Researcher: The target is a bacterial ISXO2-like transposase domain-containing protein, or possibly one domain of it: MLSNKFTINDFNKKYPDDDACIAEIFNKKFGSLKECPECKKPFKYYKVNNRKCYACQFCANQIYPLANTIFHKSDTPIRLWFYAIFLFSASKNGVSAKELERQLGVTYKTAWRIAKQIRMLFEENGKQLDNTAEADETYIGGKKRGGKRGRGAENKTPVIGIVERQGSVIAQVTQHTKSSVIKPFIKNHLKIGANLMTDEYKSYGTMTEYNHQKVNHGARQWVNGLAYTNTIEGFWSQLKRSIDGTYHAVSPKYLQQYVNEFAWRYNNRFYKSVFHFLVANI

The starting design is a 92-residue minibinder: MKSFIKVLSEIADKDSENAYKAEKFMYDLDEAADDASDDGDDGLDNMSDEEELKFVAKLLKKLKDKKVVKDILSLVAKYYPDEYDELIKYMQ

Here is the predicted structure of the unmutated complex.
Amino acid sequence: MLSNKFTINDFNKKYPDDDACIAEIFNKKFGSLKECPECKKPFKYYKVNNRKCYACQFCANQIYPLANTIFHKSDTPIRLWFYAIFLFSASKNGVSAKELERQLGVTYKTAWRIAKQIRMLFEENGKQLDNTAEADETYIGGKKRGGKRGRGAENKTPVIGIVERQGSVIAQVTQHTKSSVIKPFIKNHLKIGANLMTDEYKSYGTMTEYNHQKVNHGARQWVNGLAYTNTIEGFWSQLKRSIDGTYHAVSPKYLQQYVNEFAWRYNNRFYKSVFHFLVANI
Amino acid sequence: MKSFIKVLSEIADKDSENAYKAEKFMYDLDEAADDASDDGDDGLDNMSDEEELKFVAKLLKKLKDKKVVKDILSLVAKYYPDEYDELIKYMQ
């Protein structure tokens, strides 16, 4: 775990040039190796001058740390990419392509592509929740007048989610919110036997695999029990504000990348600095 | 001349009802350029603005989904008639 705070001064000291950035990636991906993968002698690799690779001191096998990373198809200096990741790590609400264009001094096309690639770092796989969780859905988009009228208006895009109280959220863009979609989603992401809370006005049905309680959405829950859904509702509010404030209408295919970003920000909300967590996901 | 990615982004800002069409095409364009590039090429990022527009013209000519073609051409014509005229020239 890195320090609680990682400032721009710390960034500038640690990453003075591209080689420092490439070394960070090399060490994260290959630093635990005991042997060269080619010759099997002790792992002793050196940086090749003027190239983005390391070579084995014994057999000259080359490792390109940036291969198969978000940096593919880019000639933008790696330090600028690291600075963009730093900006994303410091932001509560994401970073627009216009902001990156201004901060990095690159073209808008390059800034847009950098932002798109960095959003891949927010993906979390294999997460399973337990204990006490809330499940719900929300709808994103369709904000303009023309999109909201009832005469064949475009539908908002549904997002389903489940949050473990004092824990993590998982959220997924979907085509509809019928039980045929949401029940498998809950089963895939919540351990059997957990406490499951849902809004009584939403039709999930009863899921007997869980200690399933339905709550009155419009009333405070004074009960000594655990039946409320305020946690998932708080996440939805944050998600909607962030998308509206920083990002605009996007296709459902790419909406998942933004949902992943804000789920990740929620899951890491108690850390003061998460820059190195993002770099580790490269 | 502006990058076509910038044109699409500005259309999305100006036309909120149709923004999703422009933004989706931005991503599809980047994927198509990436798929069309050889190993070691930088795809869309290294294209000049003129090369990018020529690539967009080729992509639009090949697309089977003619609704997407019509939607993009209509939006570009509405907000960026000079770029529309250049795009049409390359599609001929």
């Amino acid at each position: 775990m890195l320090s609680n705070k990682f400032t721009i001064n710390d960034f500038n000291k640690k990453y003075p040039d591209d080689d420092a950035c490439i070394a960070e990636i090399f060490n994260k991906k290959f630093g635990s190796l005991k042997e060269c993968p080619e010759c099997k002698k002790p792992f002793k690799y050196y940086k090749v001058n003027n190239r983005k690779c390391y070579a084995c001191q014994f057999c000259a096998n080359q490792i390109y740390p940036l291969a198969n990373t978000i940096f593919h198809k880019s000639d933008t200096p790696i330090r600028l990419w690291f600075y963009a990741i730093f900006l994303f790590s410091a932001s509560k609400n994401g970073v627009s392509a216009k902001e990156l264009e201004r901060q990095l001094g690159v073209t808008y096309k390059t800034a847009w592509r950098i932002a798109k690639q960095i959003r891949m770092l927010f993906e979390e796989n294999g997460k399973q929740l337990d204990n006490t969780a809330e499940a719900d859905e929300t709808y994103i988009g369709g904000k303009k007048r023309g999109g909201k009228r009832g005469r064949g208006a475009e539908n908002k895009t549904p997002v389903i989610g489940i949050v473990e109280r004092q824990g993590s959220v998982i959220a997924q863009v979907t085509q509809h919110t019928k039980s045929s979609v949401i029940k498998p989603f809950i089963k895939n992401h919540l351990k059997i036997g957990a406490n499951l809370m849902t809004d009584e006005y939403k039709s999930y049905g009863t899921m007997t695999e869980y200690n399933h309680q339905k709550v009155n959405h419009g009333a405070r829950q004074w009960v000594n029990g655990l039946a409320y859904t305020n946690t998932i509702e708080g996440f939805w509010s944050q998600l909607k504000r962030s998308i509206d404030g920083t990002y605009h209408a996007v296709s459902p295919k790419y909406l998942q990348q933004y949902v992943n970003e804000f789920a990740w920000r929620y899951n890491n909300r108690f850390y003061k600095s998460v820059f190195h967590f993002l770099v580790a996901n490269i | 001349m502006k990058s076509f990615i910038k044109v699409l982004s500005e259309i999305a800002d100006k036309d909120s009802e149709n923004a999703y069409k422009a933004e989706k095409f931005m991503y599809d364009l980047d994927e198509a350029a990436d798929d069309a590039s050889d190993d070691g090429d930088d795809g869309l990022d290294n294209m000049s603005d003129e090369e990018e527009l020529k690539f967009v013209a080729k992509l639009l000519k090949k697309l089977k989904d003619k609704k997407v073609v019509k939607d993009i051409l209509s939006l570009v014509a509405k907000y960026y008639p000079d770029e529309y005229d250049e795009l049409i020239k390359y599609m001929q």

Where does it sit?

Modeller: Its first two helices lie against a target helix carrying Tyr108, Lys109, Trp112, Arg113 and Lys116. The second also reaches target Ser251, Lys253, Tyr254 and Tyr258, and the acidic loop after it runs past target Lys73 and Thr110. Every structure and outcome here is computed, and nothing is measured. Each trial mutates the parent, meaning the best design so far.

Researcher: Would S9E help or hurt the predicted interaction?

Modeller: Hurt, badly. Binder Ser9, in the first helix, packs against target Tyr108 and hydrogen-bonds to it. With glutamate, no reliable binding arrangement emerges. The longer, charged side chain probably cannot fit where serine does.

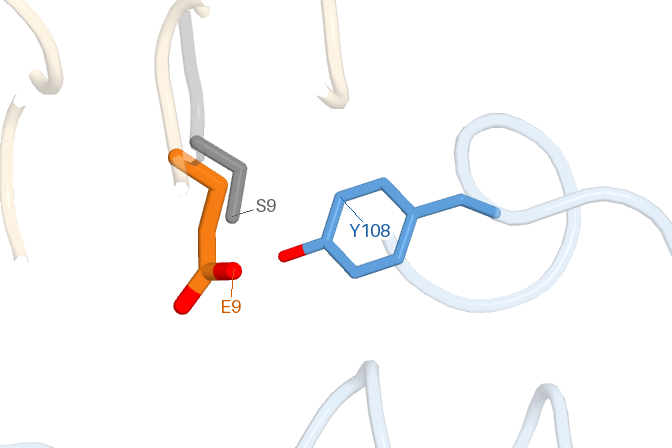
S9E beside target Tyr108, with the old side chain gray, the new one orange and target residues blue. Each close-up shows one of several predicted models, with close polar atoms joined by dashes; the discussion ignores those that don't recur across predictions.

Researcher: Is I5F predicted to improve on the parent?

Modeller: No, it is roughly equal. In the first helix, phenylalanine rests on target Tyr108, Lys109 and Trp112, as isoleucine does, while binder Ser16 loses contact with target Lys144. The patch seems to accept a larger hydrophobic group without rewarding it, so Ile5 stays.

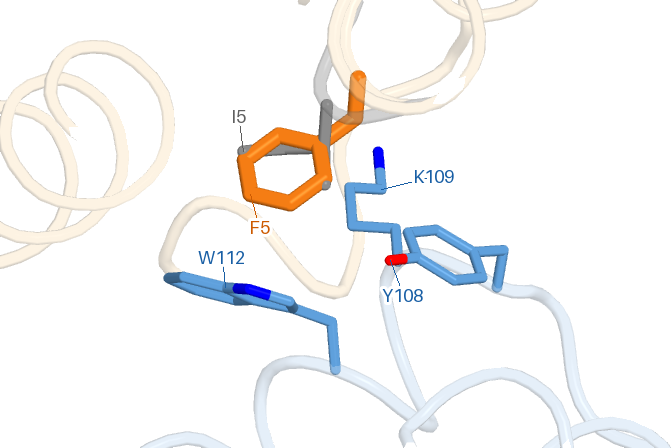
I5F with target Tyr108, Lys109 and Trp112.

Researcher: With D41I, would the modelled complex be more or less stable?

Modeller: More stable, so this becomes the parent. Either residue in this binder loop only grazes target Lys73. Binder Ser37 loses its hydrogen bond to that lysine, and binder Ser16 leaves target Lys144. The contacts do not explain the gain, though removing a charge from such an acidic loop might ease internal repulsion.

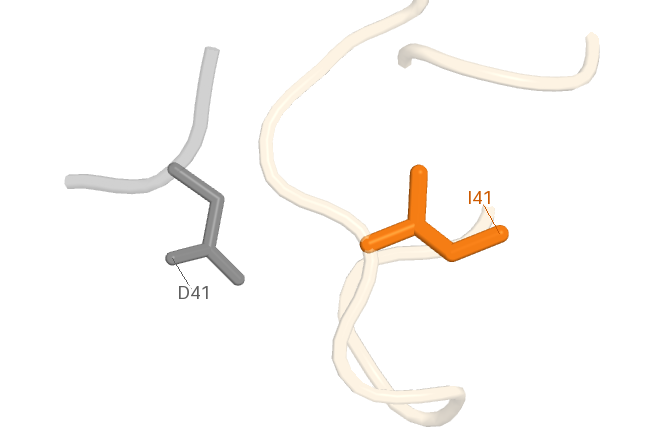
D41I, with the old binder overlaid on the new pose and no target residue near enough to draw.

Researcher: Does M26Y help or hurt in the prediction?

Modeller: It hurts greatly. Binder Met26, in the second helix, lies against target Trp112, and with tyrosine the binder has no dependable placement. Flexible methionine may mould itself to the tryptophan in a way a rigid ring cannot.

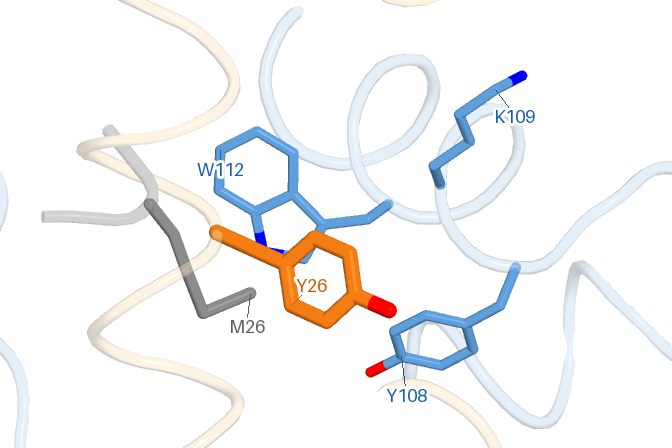
M26Y with target Tyr108, Lys109 and Trp112.

Researcher: Is L44W expected to be an improvement?

Modeller: No, a large step backward. Binder Leu44, in the acidic loop, packs against target Lys109 and makes a backbone hydrogen bond to it. Tryptophan keeps only the packing, and the binder shifts. Its Ile5 leaves target Trp112, its Lys6 leaves target Tyr108, and its Ser9 switches hydrogen bonding from Tyr108 to target Lys98. The extra bulk probably dislodges the first helix.

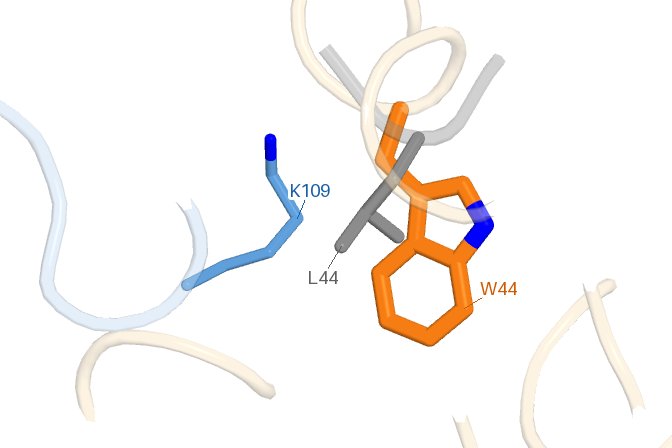
L44W near target Lys109, with the old binder overlaid on the new pose.

Researcher: Would K24N make the predicted complex more or less stable?

Modeller: More stable, and it joins D41I in the parent. Lysine at this second-helix position simply rests on target Ser251. Asparagine hydrogen-bonds to that serine and also packs against target Lys253 and Tyr254, while binder Asp28 gains a hydrogen bond to Tyr254. A short, neutral amide seems to fit closely, and it removes a positive charge near Lys253.

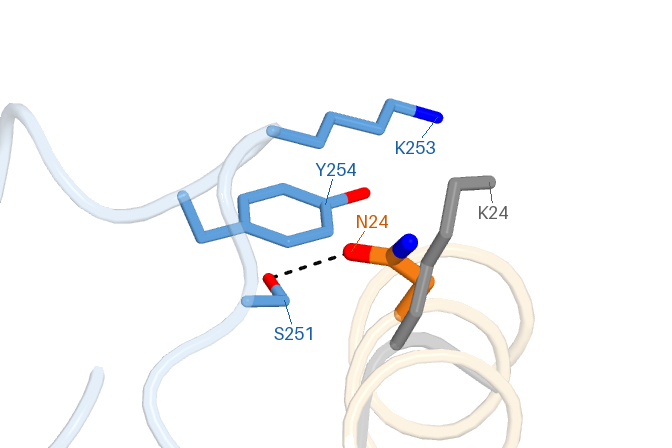
K24N with target Ser251, Lys253 and Tyr254.

Researcher: Would D45E help or hurt the modelled binding?

Modeller: Neither, really. Binder Asp45, in the loop, packs against and hydrogen-bonds to target Thr110. Glutamate trades that bond for hydrogen bonds to target Ser74, Thr76 and the backbone of Asp75 and Thr76, plus a salt bridge to target Arg113. The cost of ordering and desolvating it may offset these gains. Asp45 stays.

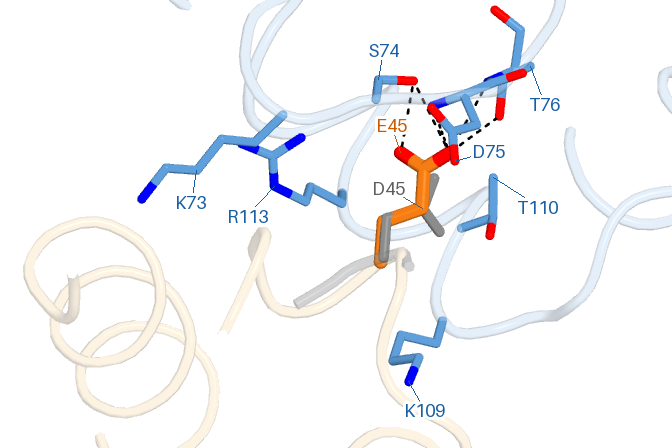
D45E with target Lys73, Ser74, Asp75, Thr76, Lys109, Thr110 and Arg113.

Researcher: Is I5V predicted to beat the parent?

Modeller: No, it is a step backward. Valine touches the same target Tyr108, Lys109 and Trp112, but is a carbon smaller. Since phenylalanine is tolerated, the likely requirement is enough hydrophobic volume to fill this patch.

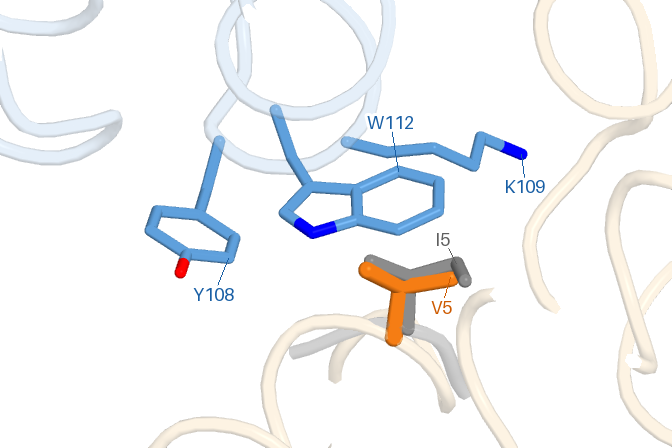
I5V with target Tyr108, Lys109 and Trp112.

Researcher: With N46K, is the complex expected to be more or less stable?

Modeller: Much less stable. Binder Asn46, in the loop, only brushes target Lys73, Ser74 and Asp75, and lysine finds no lasting partner. The binder moves, its Ile5 leaving target Tyr108 and Trp112 and its Ser9 bonding to target Lys98 and Glu101. Such light contacts hardly explain this. Asparagine may shape the loop, or the added charge may be unwelcome near a basic surface.

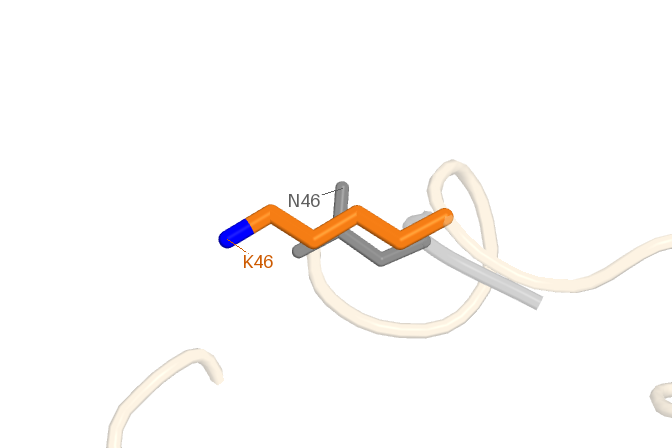
N46K, with the old binder overlaid on the new pose and no target residue within drawing range.

Researcher: Would Y27W help or hurt, as modelled?

Modeller: Hurt, by a wide margin. Binder Tyr27, in the second helix, packs against target Trp112, Lys116 and Tyr254 and hydrogen-bonds to target Tyr258. Tryptophan keeps the packing and reaches target Gln257, but loses the hydrogen bond. The binder shifts, pulling its Ile5 and Lys6 off target Tyr108. Both the larger ring and the missing hydroxyl could matter.

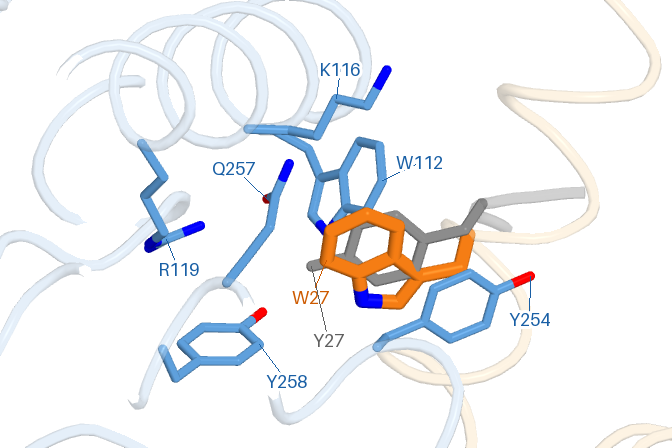
Y27W with target Trp112, Lys116, Arg119, Tyr254, Gln257 and Tyr258.

Researcher: Is Y20K a predicted improvement?

Modeller: No, a major setback. Binder Tyr20, in the second helix, only skims target Ser251, and lysine only skims target Ala249. Yet the pose changes, and binder Asp34 loses its hold on target His72 and Lys73. The direct contacts offer little explanation. The ring may help position the helix.

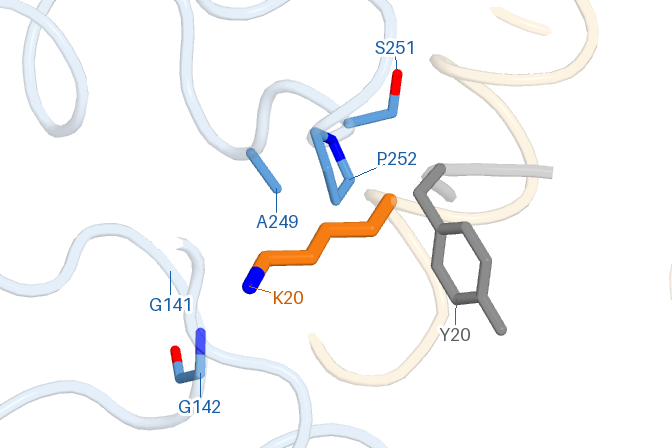
Y20K with target Gly141, Gly142, Ala249, Ser251 and Pro252.

Researcher: Would Y27H leave the computed complex more or less stable?

Modeller: Less stable. Histidine still packs against target Trp112, Lys116 and Tyr254, but lacks the bond to target Tyr258. Binder Asp13 gains a hydrogen bond to target His248, while binder Asp34 leaves target His72. Both a smaller and a larger ring lose the Tyr258 bond and fare worse, suggesting that tyrosine's shape and hydroxyl suit this spot.

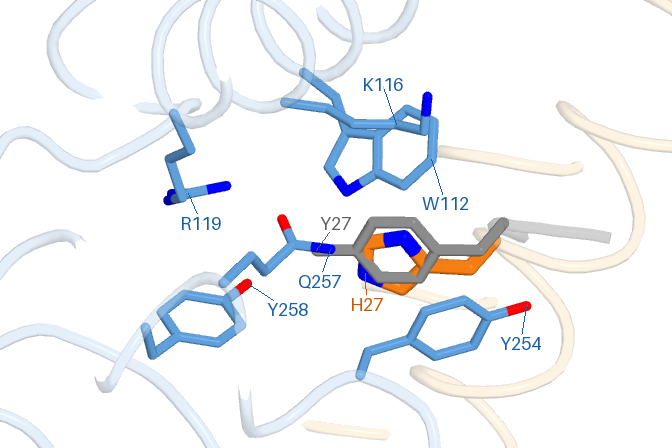
Y27H with target Trp112, Lys116, Arg119, Tyr254, Gln257 and Tyr258.

Researcher: Is Y20L expected to help or hurt?

Modeller: Hurt, though less than lysine. Leucine packs against target Ala249, Val250 and Ser251, making more contact than tyrosine, so direct contact does not explain the loss. Perhaps leucine only partly replaces a structural role of the ring.

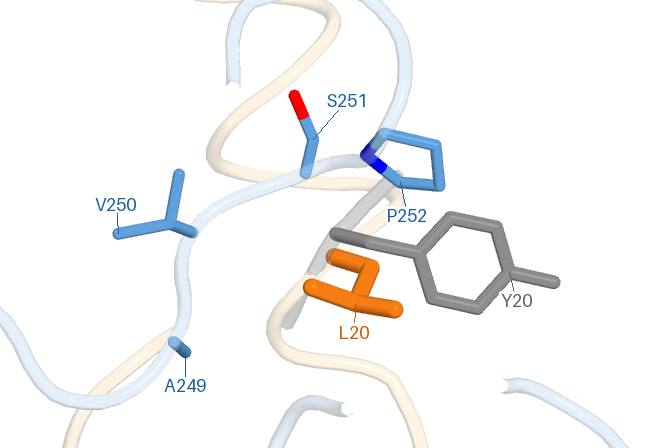
Y20L with target Ala249, Val250, Ser251 and Pro252.

Researcher: Is D28E predicted to improve on the parent?

Modeller: No, they are about level. Binder Asp28, in the second helix, forms a salt bridge with target Lys253 and a hydrogen bond with target Tyr254. Glutamate keeps only the hydrogen bond, suggesting that the bridge contributes little. Asp28 stays.

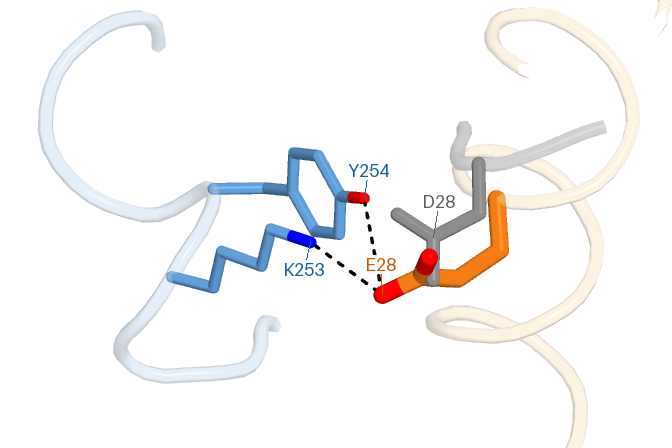
D28E with target Lys253 and Tyr254.

Researcher: Which design is best overall?

Modeller: The one carrying D41I and K24N, predicted to be far better than the start, with a confidently modelled interface: MKSFIKVLSEIADKDSENAYKAENFMYDLDEAADDASDDGIDGLDNMSDEEELKFVAKLLKKLKDKKVVKDILSLVAKYYPDEYDELIKYMQ

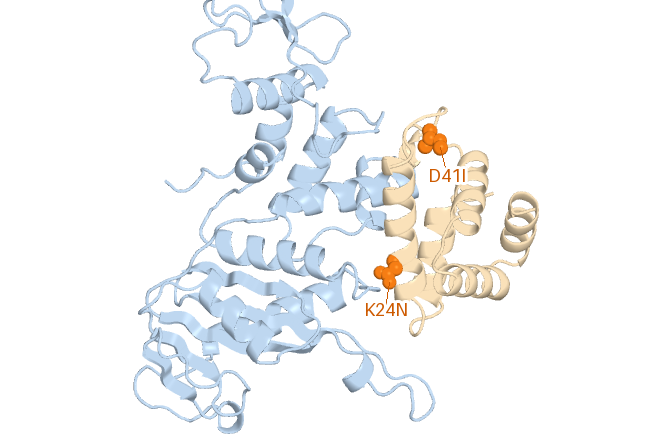
The final complex, with the target pale blue, the binder pale orange and the changed side chains as orange spheres.

Researcher: What does this target want from a binder?

Modeller: The predictions favor close packing around target Tyr108, Lys109 and Trp112. On the binder, that means isoleucine or phenylalanine at 5, small serine at 9, flexible methionine at 26 and leucine at 44. They favor binder Tyr27 reaching target Tyr258, and neutral Asn24 against target Ser251. Binder Asp30, Asp34 and Glu52 pair with target Arg113, Lys116 and Lys109, though no trial tests them. Either acid serves at binder positions 28 and 45, while Tyr20, Ile41 and Asn46 are preferred despite little direct contact.

Avoid bulky rings at binder positions 26 and 44, tryptophan or histidine at 27, valine at 5, glutamate at 9, lysine at 20 or 46, and leucine at 20. Extra contacts alone do not ensure better predicted binding.